User: How can a binder cover exposed strands where greasy and aromatic side chains lie among positive charges? The target is the Ras-associating domain of human diacylglycerol kinase theta.

Target: AQEVLKIYPGWLKVGVAYVSVRVTPKSTARSVVLEVLPLLGRQAESPESFQLVEVAMGCRHVQRTMLMDEQPLLDRLQDIRQMSVRQVSQTRFYVAESRD

Starting minibinder: MSKKERIFEAILKSIEELRKELNGDLAVAKRKAAFLRKAVGLFREYVEDDEEFENKGLLLDVMVSVIEDKLEELEAQ

Folding the sequences together gives this model.
Amino acid sequence: AQEVLKIYPGWLKVGVAYVSVRVTPKSTARSVVLEVLPLLGRQAESPESFQLVEVAMGCRHVQRTMLMDEQPLLDRLQDIRQMSVRQVSQTRFYVAESRD
Amino acid sequence: MSKKERIFEAILKSIEELRKELNGDLAVAKRKAAFLRKAVGLFREYVEDDEEFENKGLLLDVMVSVIEDKLEELEAQ
């Protein structure tokens, strides 16, 4: 099984709205960051300086979840879908610089 | 009301109005969404060092992305 997932760059590259990556059962948050950084022109930077952030929109707020590097993404997408079809449409994945 | 809050509320109101117009003229809706994408980007840059407004900027960014997805769906029909 494969899906296309949109990854939003945040402030990393202003001229790009998002990039699309194919996710497989082997895809993790770390592997997606590794695929995305070259597409944003950041291939020379350490991947450990970046993380994948799940952003869920509620009524007038967002909740951020910093995904663990080894998080399988298809599993996470399935979990979100099982919670709510509406929640799937209101969740986005961003690449952001890691914060200590 | 602060300047940052006034700008946030203005963009939010424009997004909410556009959501109500998506089943109308698609070309008009796409131009409005593109304008809002730029406005949200500028607002996020303006507030990037303000923790309170960083979350508000992200909310607007996600709201615009939802509209963009809906417009893509409408185009495919």
């Amino acid at each position: 099984a494969q899906e296309v997932l949109k990854i939003y760059p945040g402030w990393l590259k202003v001229g790009v709205a998002y990039v699309s990556v194919r996710v497989t059962p082997k895809s993790t948050a770390r592997s997606v960051v590794l695929e995305v950084l070259p597409l944003l022109g950041r291939q020379a930077e350490s991947p450990e300086s970046f993380q994948l952030v799940e952003v869920a929109m509620g009524c007038r707020h967002v909740q951020r979840t910093m995904l663990m590097d080894e998080q399988p993404l298809l599993d996470r997408l399935q979990d979100i879908r099982q919670m709510s079809v509406r929640q799937v449409s209101q969740t986005r994945f961003y690449v952001a610089e890691s914060r200590d | 009301m602060s300047k940052k809050e006034r700008i946030f509320e203005a963009i939010l109101k424009s997004i909410e109005e556009l959501r109500k117009e998506l089943n109308g003229d698609l070309a008009v809706a796409k131009r409005k969404a593109a304008f809002l994408r730029k406005a949200v980007g500028l607002f996020r840059e303006y507030v990037e060092d303000d923790e309170e407004f960083e979350n508000k900027g992200l909310l607007l960014d996600v709201m615009v992305s939802v509209i963009e997805d809906k417009l893509e769906e409408l185009e495919a029909q």

Expert: The starting design lays its third helix across those strands, with nonpolar residues in the middle and acidic ones at either end. All structures and outcomes here are computed, and none comes from an experiment.

User: What does R to W at position 44, in helix 2, do?

Expert: Predicted binding is about the same, so R stays. R rests against the target's W11, and W also reaches G10, but binder E54 loses its salt bridge to target R64, perhaps cancelling any gain.

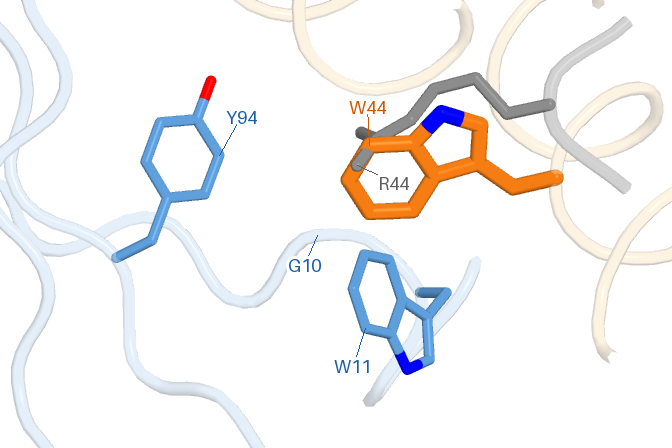
R to W at position 44 near target G10, W11 and Y94, with the old side chain gray, the new orange and target residues blue. Dashes in these pictures mark polar contacts in a single prediction; the text goes by what most predictions agree on, which may be fewer bonds.

User: And V to I at position 62, in helix 3?

Expert: The variant is level by the score and is not kept. The longer side chain adds target V55 to M57, R92 and Y94, while binder L58 loses touch with V55.

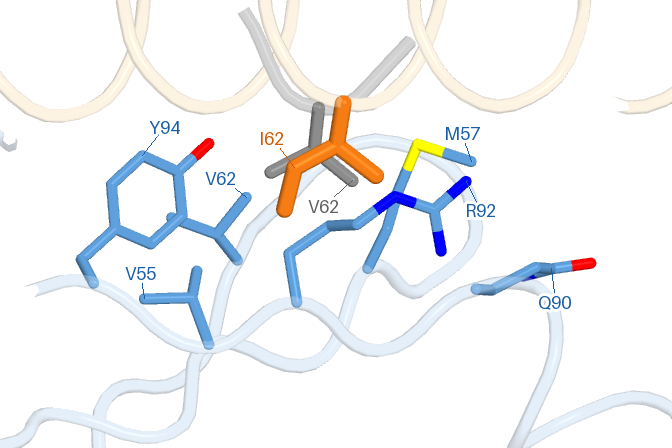
V to I at position 62, among target V55, M57, R92 and Y94.

User: What about E to W at position 48, M to L at 63 and E to Y at 72?

Expert: Together they are predicted to destabilize the complex greatly. Loop residue W48 meets target W11, and L63 still touches target M57. Y72, however, gives up a salt bridge to target K6 and a hydrogen bond to Y18, a plausible cause that this variant cannot isolate.

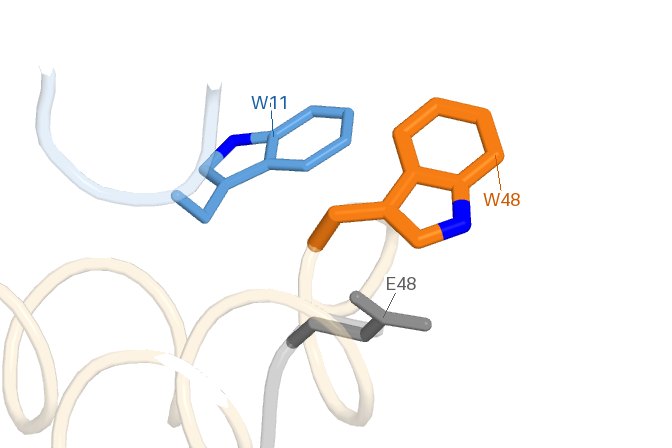
E to W at position 48, beside target W11.

User: L to I at position 58?

Expert: It is probably inferior by the score. Both isomers contact the target's V55, V62 and R64, but only L reaches Y94. Branching closer to the backbone may cost that reach.

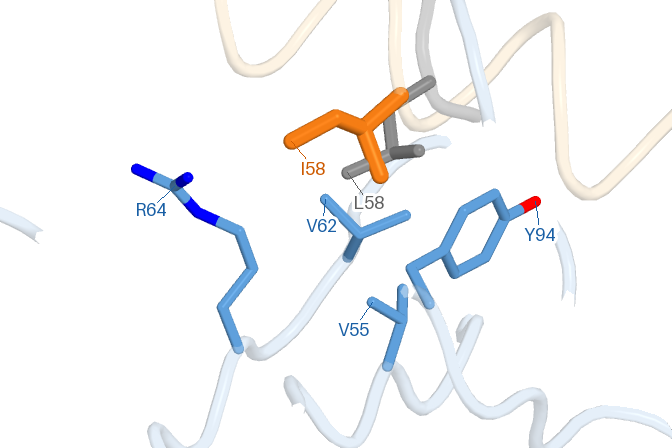
L to I at position 58, with target V55, V62, R64 and Y94.

User: How does D to F at position 61 fare?

Expert: Predicted stability hardly moves. D hydrogen-bonds to target Y94, whereas F lies against Y8 and R92, apparently an even trade.

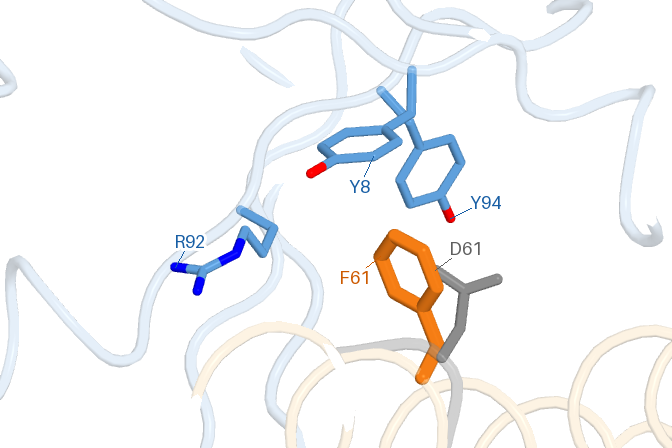
D to F at position 61, near target Y8, R92 and Y94.

User: N to Y at position 55?

Expert: This is predicted to bind about as well as the start. Either side chain hydrogen-bonds to target R64, and the ring's added packing there brings no clear benefit.

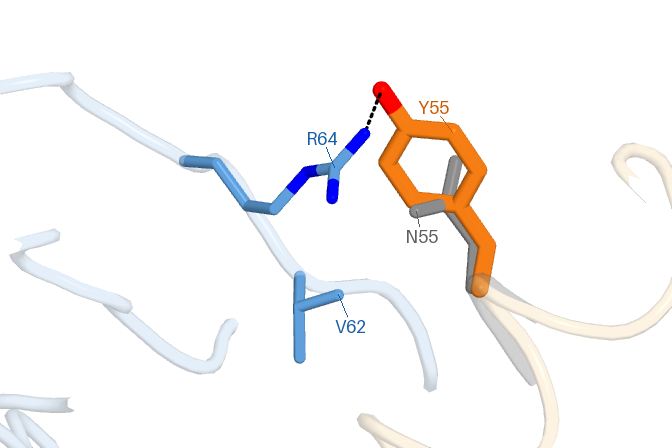
N to Y at position 55, beside target V62 and R64.

User: Take E to Q at position 16 with S to W at 65.

Expert: The pair is predicted to bind far worse. No reliable placement of the binder emerges, so new contacts cannot be read. Originally, E16 in helix 1 only grazes target R60, while S65 sits against target Y8 and hydrogen-bonds to R92. W may be too bulky there, though neither change is tested alone.

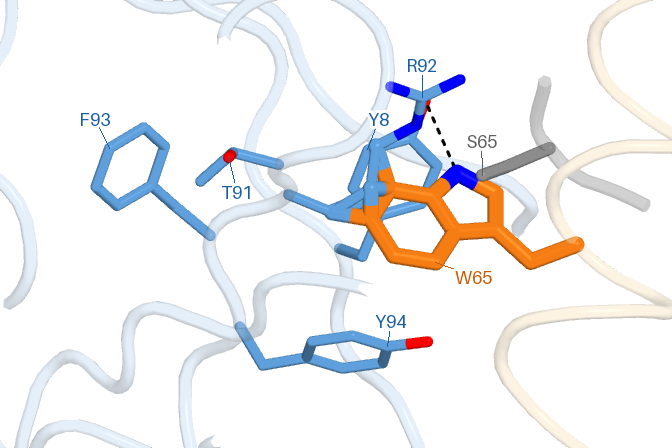
S to W at position 65, with target Y8, R92 and Y94.

User: E to W at position 48 with D to G at 61?

Expert: It ties by the score, leaving the start as the best design so far. W48 merely brushes target L12, and G61 loses the hydrogen bond to target Y94, which again seems dispensable.

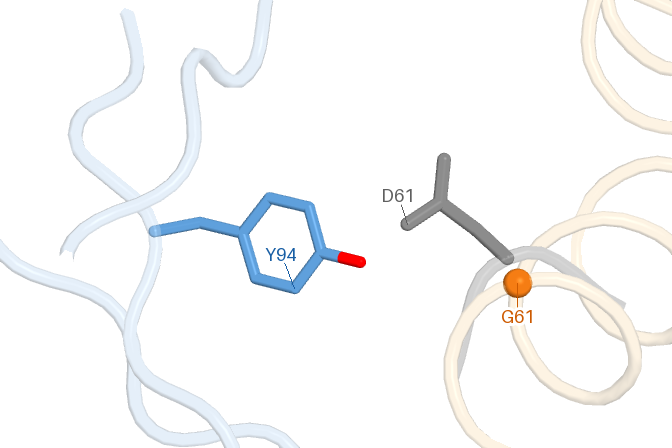
D to G at position 61, beside target Y94.

User: What happens with L to K at position 59?

Expert: The change is predicted to stabilize the complex and is carried forward. L touches the target's M57, R60, H61 and V62, while K keeps only V62. Binder E45 and E48 now settle against target W11, but the local contacts do not explain the gain.

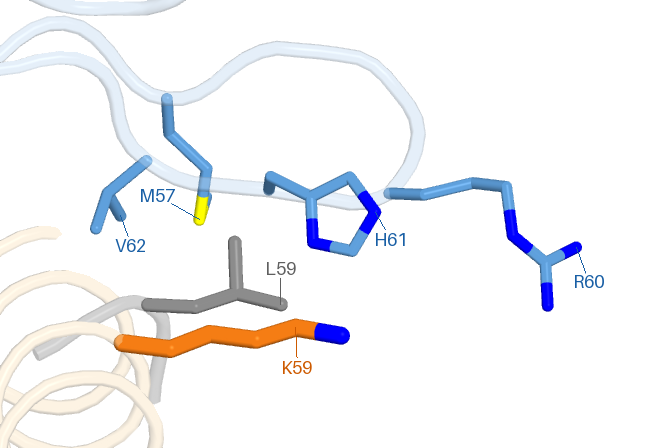
L to K at position 59, with target M57, R60, H61 and V62.

User: From there, G to D at position 41, K to Y at 59 and V to I at 62?

Expert: That variant is predicted to bind worse and is dropped. Y59 regains the contacts L had, and I62 trades target Y94 for V55 and R92. D41 makes no lasting contact where G skimmed target W11 and V14, and binder R37 leaves the target's G15, V16 and A17. A charge beside this nonpolar loop may be unwelcome, but the blame cannot be assigned.

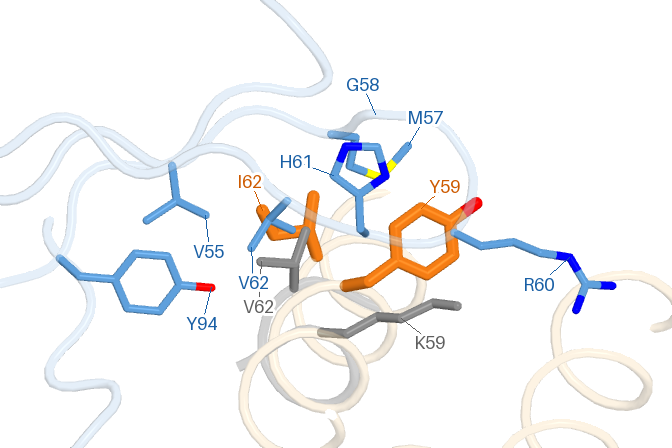
V to I at position 62 and K to Y at 59, near target V55, M57, R60, H61 and Y94.

User: E to R at position 48 with K to L at 59?

Expert: Slightly superior by the score, this becomes the best design so far. R48 stays against target W11 and removes a negative charge near target E97, while L59 recovers target M57 and R60. Only R48 now differs from the start, so relief of repulsion may explain the advantage over that design.

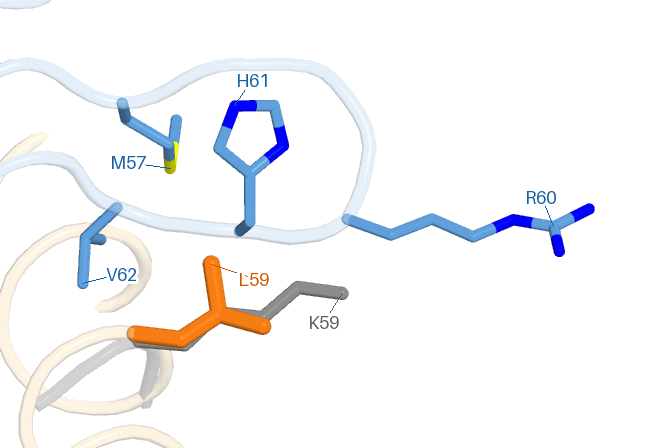
K to L at position 59, with target M57, R60, H61 and V62.

User: What of R to Q at position 44, L to Y at 58 and V to I at 62?

Expert: The combination is predicted to bind better, and all three are kept. Q44 retains target W11. Y58 holds the target's V55, R64 and Y94 but lets go of its V62. Binder I62 adds target V55 and R92, and binder V66 meets target Q90. Fuller packing across the strands may help, yet I62 alone was neutral earlier, so no single change earns the credit.

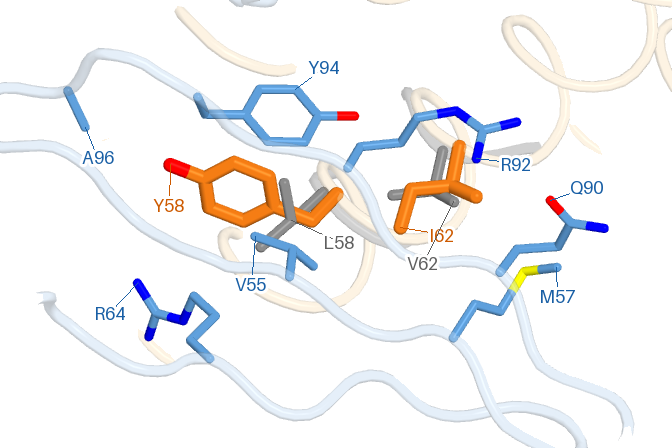
V to I at position 62 and L to Y at 58, among target V55, M57, R64, R92 and Y94.

User: R to F at position 48 with N to L at 55?

Expert: Predicted stability is essentially unchanged, and neither is adopted. F48 keeps target W11 and adds a backbone hydrogen bond with target R99. L55 lies against the target's V62 and R64 but loses the hydrogen bond N made to R64.

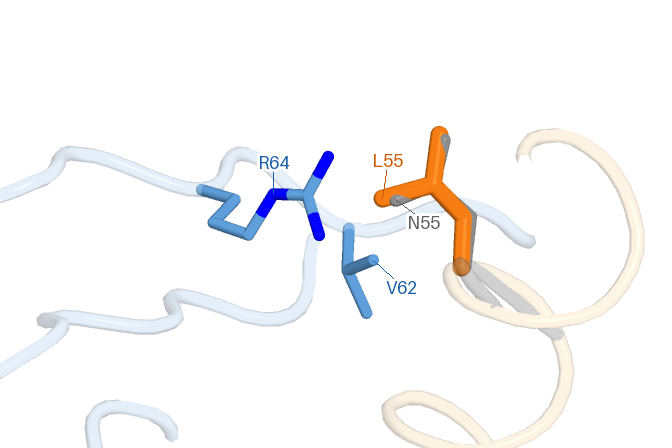
N to L at position 55, beside target V62 and R64.

User: And E to K at position 17 with Y to L at 58?

Expert: They are predicted to bind about equally well, so the best design so far stands. Position 17 has no stable target contact either way. L58 reaches target V55, R64 and Y94 as Y does, suggesting that the ring is optional.

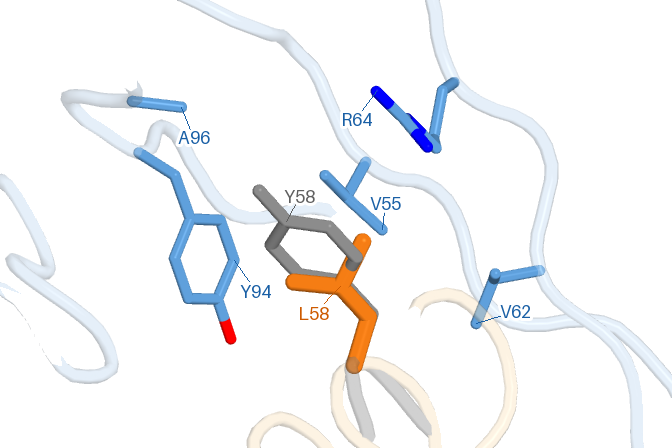
Y to L at position 58, with target V55, R64 and Y94.

User: Which design is best overall?

Expert: The one carrying R to Q at position 44, E to R at 48, L to Y at 58 and V to I at 62. It is predicted to bind far better than the start, with a confidently modelled interface.

Its sequence: MSKKERIFEAILKSIEELRKELNGDLAVAKRKAAFLRKAVGLFQEYVRDDEEFENKGYLLDIMVSVIEDKLEELEAQ

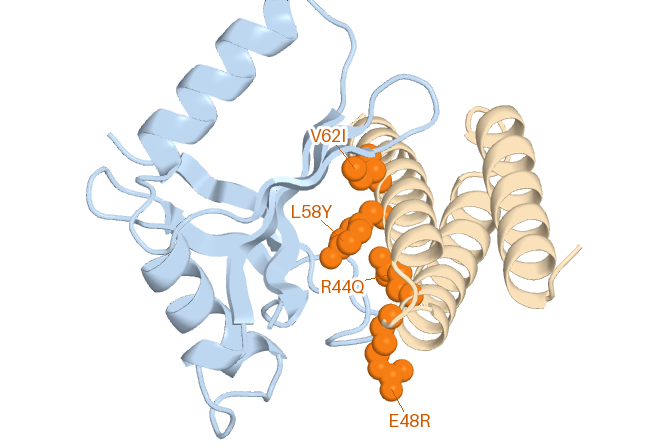
The final complex, with the target pale blue, the binder pale orange and side chains that differ from the start as orange spheres.

User: So what does this target want from a binder?

Expert: The predictions favor a nonpolar center on helix 3, with Y or L at 58 and I at 62 covering the target's V55, M57 and Y94. Around it, the best design keeps a small polar S65 against target Y8 and R92, and acids facing the target's bases: E54 with R64, D69 with K6 and R92, and E72 with K6. Binder R37 lies along the target's nonpolar loop, while Q44, E45 and R48 gather at its W11. Position 48 accepts R or F, 59 accepts L or K, and 55 and 61 are tolerant.

The predictions probably disfavor I at 58. On evidence from combined changes only, they also caution against bulk at 65, losing the acid at 72 and adding one at 41.